Design review of a minibinder against a Chroococcales helix-turn-helix protein

The target was a helix-turn-helix domain-containing protein from Chroococcales, possibly a single domain of it.

Target sequence: MPKSLTTSEPNILRPEDFDPPLKRKEPSLPGYWTLKEIATELNISFRRVGYDITGYPQKNIEPSLKAFKVGPIFLVSDENALEYIKRYRERKKS

Starting binder: MDEEEELDELEPLEEKVEPPIQILIKLLENGKIEEASKFIEKLEKVLTDEELEALQDAAEKALIKYLRKR

Predicted structure:
């Protein structure tokens, strides 16, 4: 099959791929991360993570983190959360 | 005069008002998801970042608890 069914996201991260290790031991909701969980891993505020979800045009922040809004909160899939954490940590280390 | 009279003392009057967190938790525990969202939206205009983080943390816990029992 020439279409190479690798149309999924190319970089599938696992919790064990992280150095330093992730702090979350058990998910609050399997398959997802809450903003609190993500903010804790990065030592940043809920608001900062939220801006990456919704964008904040007045501060030139474009949406870069896909999430699902459920009522008053956001839930981020494992894949999107791990990619976001990895990218954010690499930026902080510069 | 009654200097506020209150000589009665320092009662923690402010604590008579139910905290926003408790209101939010009650809304979410009763499945009033949209009301909870609107409640938080109104508070975002007047609360500090620390207070909003506390509300969001409580909302996450309460909503997830509600979702897991369905």
């Amino acid at each position: 099959m020439p279409k190479s069914l690798t149309t999924s996201e190319p970089n599938i991260l696992r919790p064990e791929d992280f150095d330093p290790p992730l702090k979350r031991k058990e998910p609050s909701l399997p398959g997802y991360w809450t903003l609190k969980e993500i903010a804790t891993e990065l030592n940043i505020s809920f608001r900062r993570v939220g801006y990456d979800i919704t964008g904040y045009p007045q501060k030139n922040i474009e949406p870069s983190l896909k999430a699902f809004k459920v009522g008053p909160i956001f839930l981020v899939s494992d894949e999107n959360a791990l990619e976001y954490i990895k990218r954010y940590r690499e930026r902080k280390k510069s | 005069m009654d200097e506020e009279e209150e000589l009665d003392e320092l009662e923690p009057l402010e604590e008579k008002v139910e905290p926003p967190i408790q209101i939010l938790i009650k809304l979410l525990e009763n499945g009033k998801i949209e009301e909870a969202s609107k409640f938080i939206e109104k508070l975002e205009k007047v609360l500090t970042d620390e207070e909003l983080e506390a509300l969001q943390d409580a909302a996450e816990k309460a909503l997830i608890k509600y979702l897991r029992k369905r």

All structures and binding effects here were computed, not measured, and are at best reasonable guesses.

Round 1 tried A36G/E60D/L63D/I64V on the starting binder, the first reference. Binder Glu60 hydrogen-bonded to target Thr34 and the backbone of Leu35 and Lys36, and lay against Phe46 and Ile73. Binder Ala36 grazed target Pro72, Leu63 touched target Val70 and Ile73, and Ile64 touched target Ser28. The predicted result was a large impairment. No reliable pose emerged, perhaps because the shorter Asp60 could not reach the target backbone and Asp63 put charge on a hydrophobic patch.

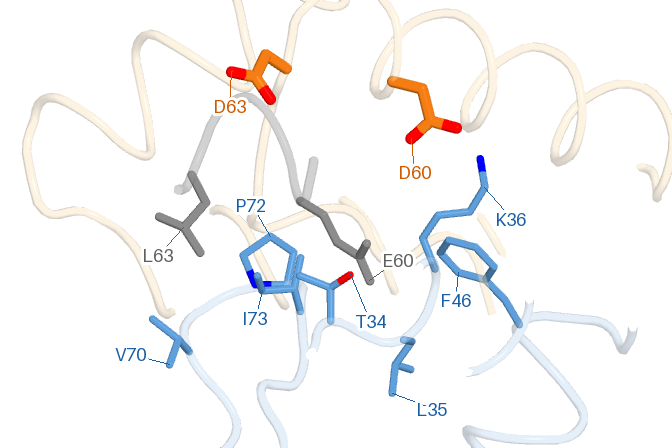
E60D/L63D overlaid on the reference pose near target Thr34, Phe46 and Ile73, with old side chains gray, new ones orange and target residues blue. The close-ups each come from a single predicted structure, whose polar contacts are dashed; the text follows the consensus of the predictions, so the two can differ.

Round 2 tried D49L/I64V, where binder Asp49 formed a salt bridge with target Arg47 and Ile64 touched target Ser28. Predicted affinity was roughly conserved, and the reference stayed. Leu49 still lay against target Arg47 without the charge pair, while binder Val64 and Leu67 both reached target Leu29. The added packing may have offset the lost bridge.

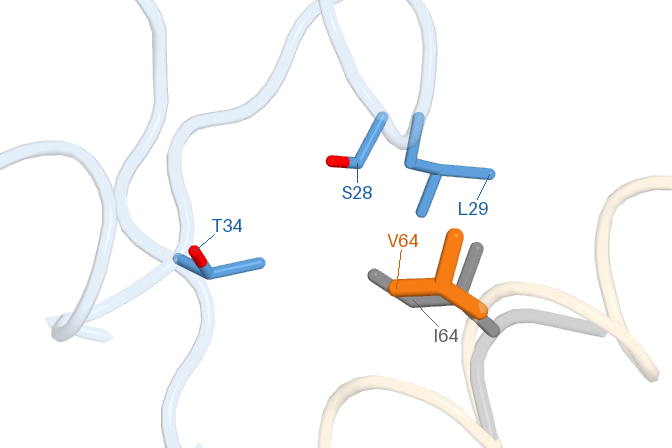
I64V beside target Ser28, Leu29 and Thr34.

Round 3 tried I33L/S37A/L63V/I64V. Binder Ile33 brushed target Gly71 and Pro72, Ser37 hydrogen-bonded to the target's Gly71 backbone, Leu63 met target Val70 and Ile73, and Ile64 met target Ser28. The variant was predicted to bind more tightly and became the reference. Binder Ala37 and Val63 now rested on target Pro72, and binder Asp57, Glu60 and Leu67 gained contact with target Phe46, Leu35 and Leu29, respectively. Smaller side chains may have let the binder settle closer, though no one replacement could be credited.

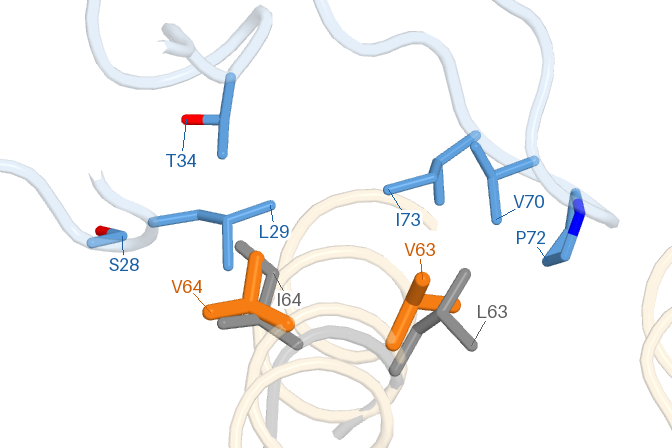
L63V/I64V with target Ser28, Leu29, Val70, Pro72 and Ile73.

Round 4 tried L28I/Q56Y, where binder Leu28 lay on target Pro72 and Gln56 on target Phe46. Modelled binding improved, and both replacements were kept. Each retained its partner, while binder Asp49 stopped packing against target Arg47. An aromatic tyrosine plausibly suited the target's phenylalanine better than glutamine had, but its effect was not isolated.

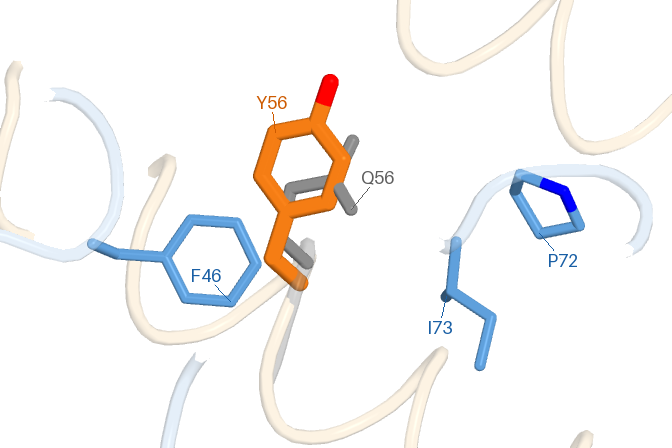
Q56Y beside target Phe46, Pro72 and Ile73.

Round 5 tried A37G/D49L/E50D/D57Q. Binder Ala37 lay on target Gly71 and Pro72, Asp49 paired with target Arg47, Glu50 had no stable partner, and Asp57 grazed target Lys36. The prediction placed this variant above the reference, which it replaced. Binder Asp50 and Glu53 now both formed salt bridges with target Arg47, Leu49 made a backbone hydrogen bond to it, and Gln57 lay on target Phe46. Gripping the arginine with two acids probably outweighed looser contact at binder Gly37 and Val63.

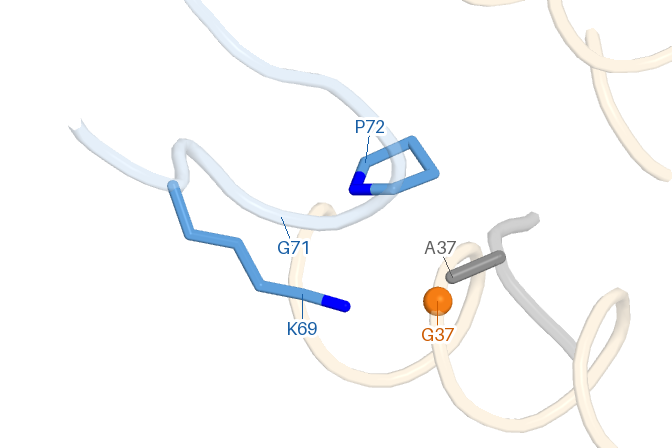
A37G near target Lys69, Gly71 and Pro72.

Round 6 tried E53Q/V64I, where binder Glu53 touched target Phe46 and paired with Arg47, and Val64 touched target Ser28. The predicted effect was an impairment, and the reference stood. Binder Ile64 and Tyr56 gained contacts, but both bridges to target Arg47 vanished and binder Glu60 slipped off target Leu35 and Phe46. Neutralizing position 53 seemed the likelier cause, and extra contacts elsewhere did not compensate.

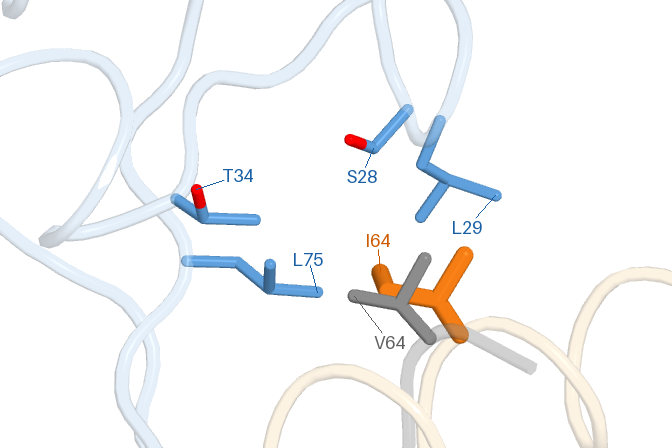
V64I with target Ser28, Leu29, Thr34 and Leu75.

Round 7 tried A59L/E60Q, where binder Ala59 rested on target Pro72 and Glu60 bonded to the backbone of target Leu35 and Lys36. Predicted affinity was severely compromised, and the pair was dropped. No dependable complex was modelled. Those target residues begin a helix, where free backbone amides typically favor a carboxylate over glutamine, although the larger Leu59 could also have crowded the interface.

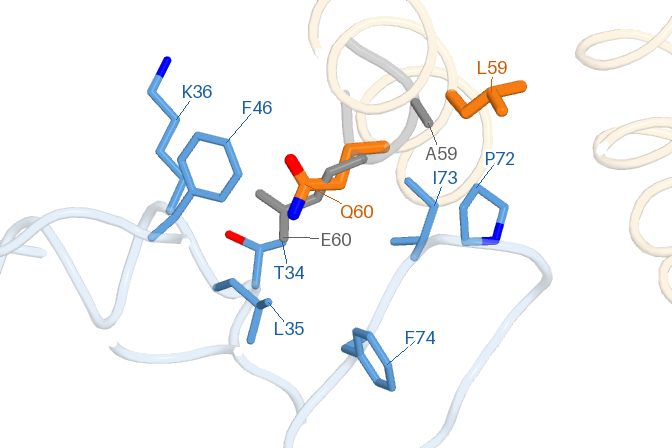
A59L/E60Q overlaid on the reference pose near target Leu35, Lys36 and Pro72.

Round 8 tried E18I/L49D/D50E/Q57D. Binder Glu18 had no lasting target contact, Leu49 and Asp50 engaged target Arg47, and Gln57 touched target Phe46. The variant was predicted to bind less tightly and was set aside. Binder Asp49 paired with target Arg47 and Asp57 with target Lys36, but positions 50 and 53 lost their bridges. This largely undid round 5, suggesting that the placement of the acids mattered.

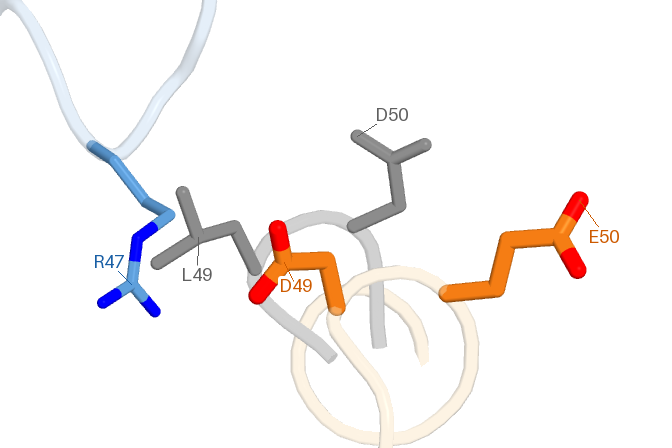
L49D/D50E beside target Arg47, with the old binder overlaid on the new pose.

Round 9 tried E53I/V63L, where binder Glu53 met target Phe46 and Arg47, and Val63 met target Pro72 and Ile73. Modelled binding was greatly impaired, leaving the reference unchanged. The variant found no convincing pose. Leu63 had been accommodated in the starting binder, so suspicion fell mainly on the lost acid at 53.

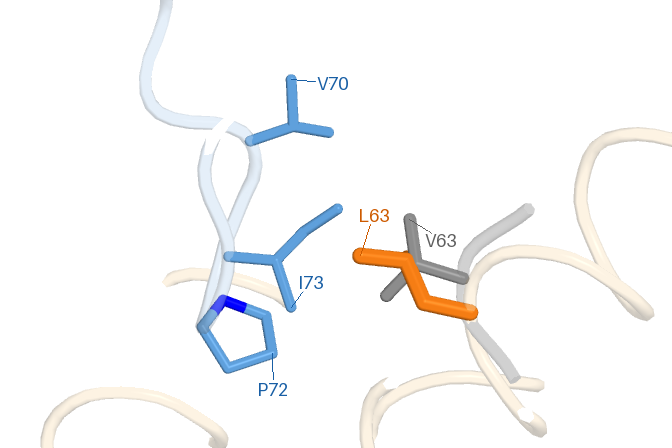
V63L overlaid on the reference pose near target Val70, Pro72 and Ile73.

Round 10 tried E53S/V64A, again replacing the binder glutamate paired with target Arg47, along with the valine on target Ser28. The prediction put it far below the reference, and it was discarded. Its placement on the target was unresolved. Serine could not supply the charge, and alanine may have left a gap.

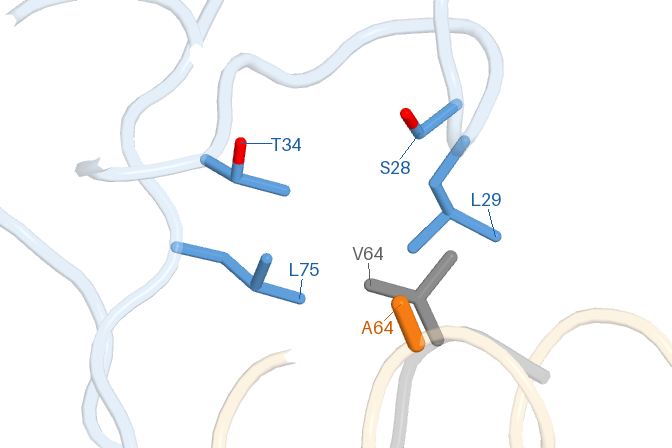
V64A overlaid on the reference pose near target Ser28, Leu29 and Thr34.

Round 11 tried L24V/K65R, at two binder positions with no persistent target contact. The predicted effect was an improvement, and this became the reference. Neither new residue engaged the target, and binder Ala36 eased off target Pro72. The contacts did not explain the gain.

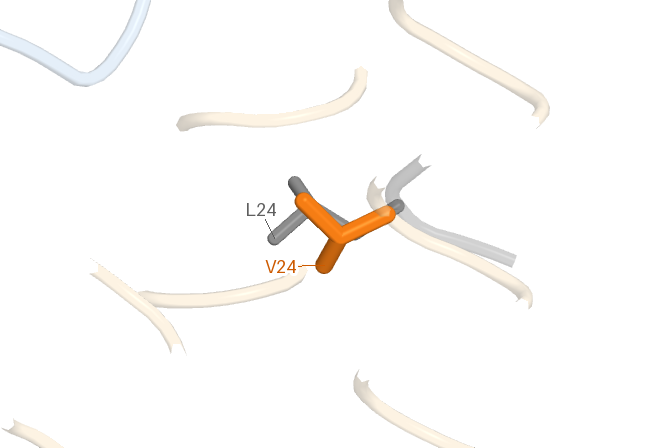
L24V, with no target residue close enough to be drawn.

Round 12 tried Q57G/E60R, where binder Gln57 lay on target Phe46 and Glu60 held the target's Leu35 and Lys36 backbone. Predicted affinity fell sharply, and neither replacement was kept. No trustworthy pose remained. Arginine presumably faced backbone amides with hydrogen-bond donors of its own, while glycine removed packing and could have weakened the binder's helix.

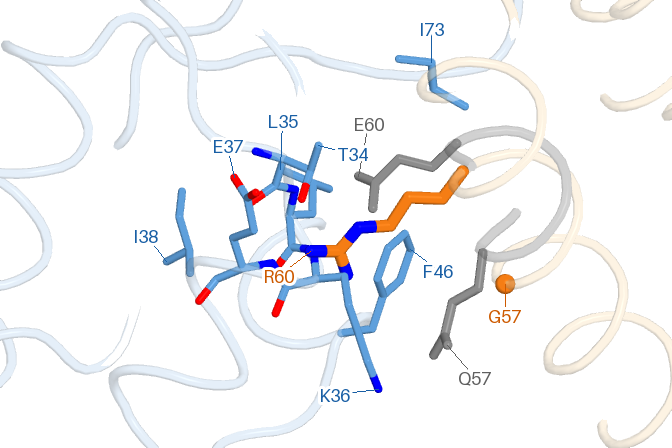
Q57G/E60R overlaid on the reference pose near target Leu35, Lys36 and Phe46.

Round 13 tried A36M/Q57W/E60Y/V63W. Binder Ala36 and Val63 bordered target Pro72, Gln57 touched target Phe46, and Glu60 bonded to the target backbone. The variant was predicted to bind far less tightly and was dropped. It could not be placed with confidence, probably because four bulkier residues overfilled the interface and removed a key carboxylate.

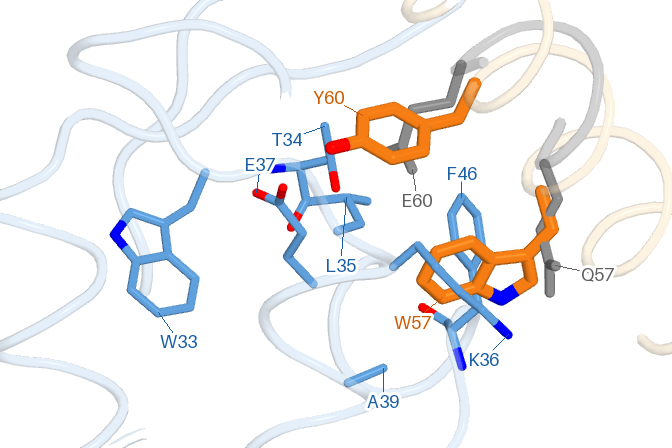
Q57W/E60Y overlaid on the reference pose near target Thr34, Lys36 and Phe46.

Round 14 tried D50R/E60Y, replacing the binder acids that held target Arg47 and the Leu35 and Lys36 backbone. Modelled binding was heavily impaired, so the reference stayed. No credible arrangement appeared. Binder Arg50 would be expected to repel target Arg47, and tyrosine was unlikely to reproduce the glutamate's hydrogen bonds.

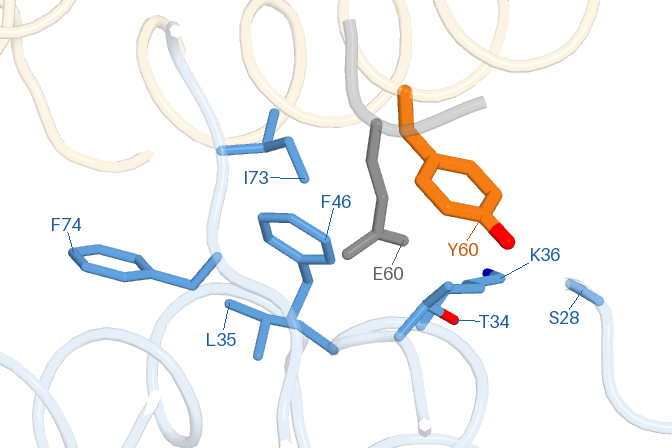
E60Y overlaid on the reference pose near target Thr34, Leu35, Lys36 and Phe46.

Round 15 tried L33I/A36L/D50N/E60R. Binder Leu33 and Ala36 skimmed the target's Pro72 turn, Asp50 paired with target Arg47, and Glu60 held the target backbone. The prediction ranked it far beneath the reference, which was retained. The pose was uncertain, and losing both acids offered the simplest explanation.

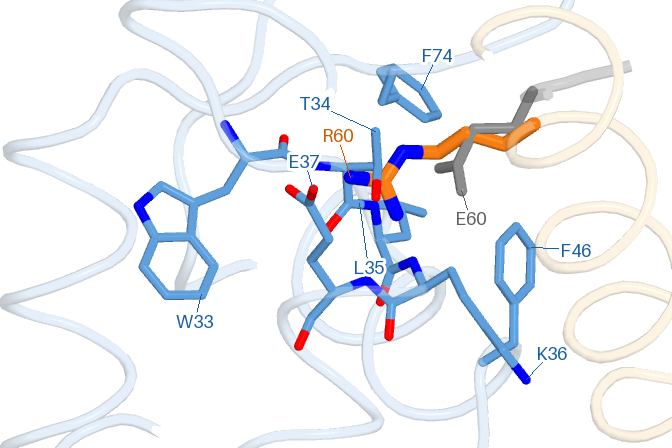
E60R overlaid on the reference pose near target Thr34, Leu35 and Lys36.

Round 16 tried E34S/A36L/L49N/E60M. Binder Glu34 brushed target Gly71, Ala36 target Pro72, and Leu49 target Arg47 and Tyr51, while Glu60 bonded to the target backbone. The predicted result was a large impairment, and nothing was carried forward. No firm pose was found. Methionine could perhaps mimic the glutamate's packing, but not its hydrogen bonding.

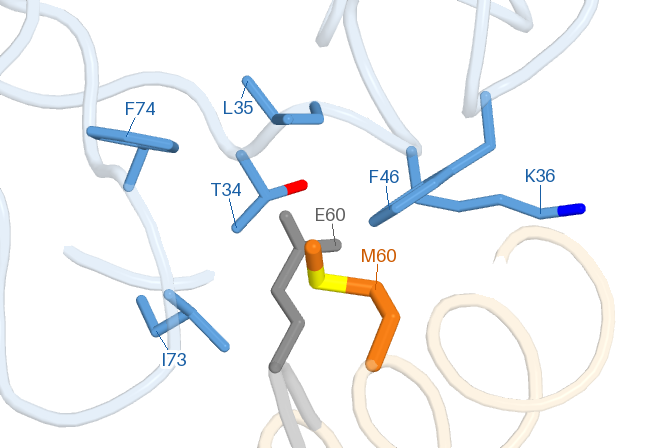
E60M overlaid on the reference pose near target Leu35, Lys36, Phe46 and Ile73.

Round 17 tried L7E/K69A, where neither binder residue steadily touched the target. Predicted affinity was about the same, and the reference stayed. Both positions remained out of contact, which fit the outcome, although binder Glu60 gained a hydrogen bond to target Thr34.

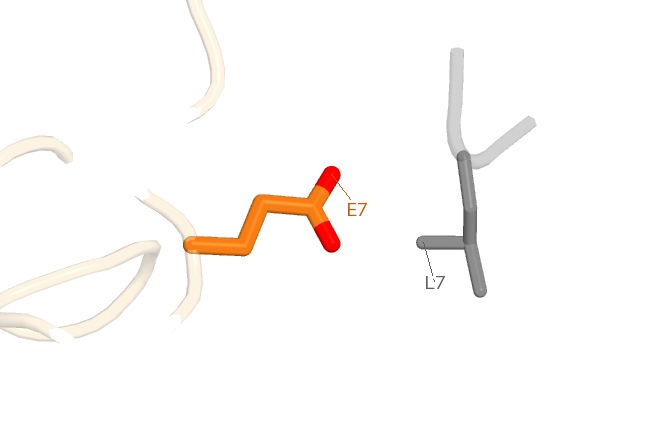
L7E, with the old binder overlaid on the new pose and no target residue near enough to show.

Round 18 tried I28S/L33F/I40V/E60R. Binder Ile28, Leu33 and Ile40 lightly touched target Pro72, and Glu60 held the target's Leu35 and Lys36 backbone. The variant was predicted to bind much less tightly and was discarded. It too lacked a reliable pose, plausibly through the charge reversal at 60, though the other replacements could have disturbed the binder's own packing.

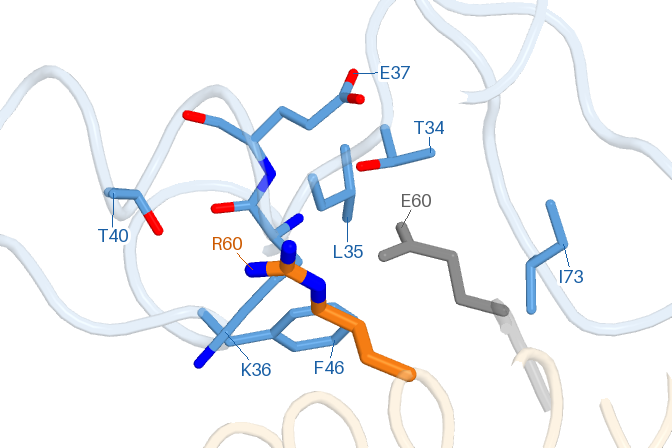
E60R overlaid on the reference pose near target Leu35, Lys36 and Phe46.

The best design was the round 11 variant, which accumulated the replacements of rounds 3, 4, 5 and 11. It was predicted to bind far better than the start, through a confidently modelled interface on its third helix.

Final binder: MDEEEELDELEPLEEKVEPPIQIVIKLIENGKLEEAGKFIEKLEKVLTLDELEALYQAAEKAVVRYLRKR

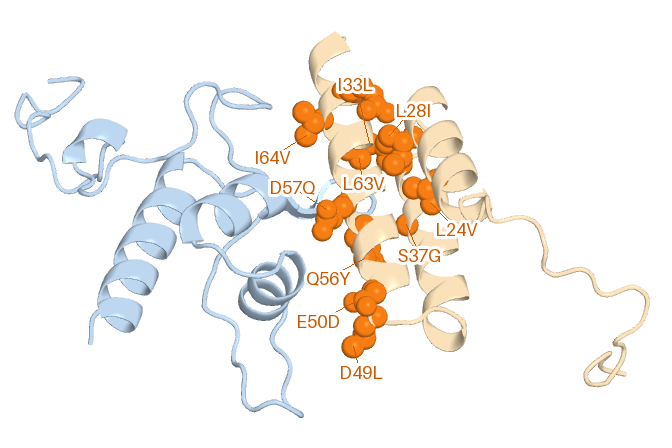
The final complex, with the target pale blue, the binder pale orange and side chains that differ from the start as orange spheres.

Above all, the predictions favored glutamate at binder position 60, bonded to the backbone of target Leu35 and Lys36 and packed against Thr34, Phe46 and Ile73. Every variant lacking it fared far worse, although it was never replaced alone. They also favored binder Asp50 and Glu53 as paired acids for target Arg47, with Tyr56 and Gln57 covering target Phe46. Compact hydrophobic valines suited binder position 63, against target Pro72 and Ile73, and position 64, against target Ser28. Binder Leu67 on target Leu29 and Arg68 bonded to the target's Ser28 backbone completed the interface, but neither was varied. The predictions argued against neutralizing or reversing the three acids, and, less conclusively, against adding charge or much bulk beside the target's Val70 to Ile73 turn.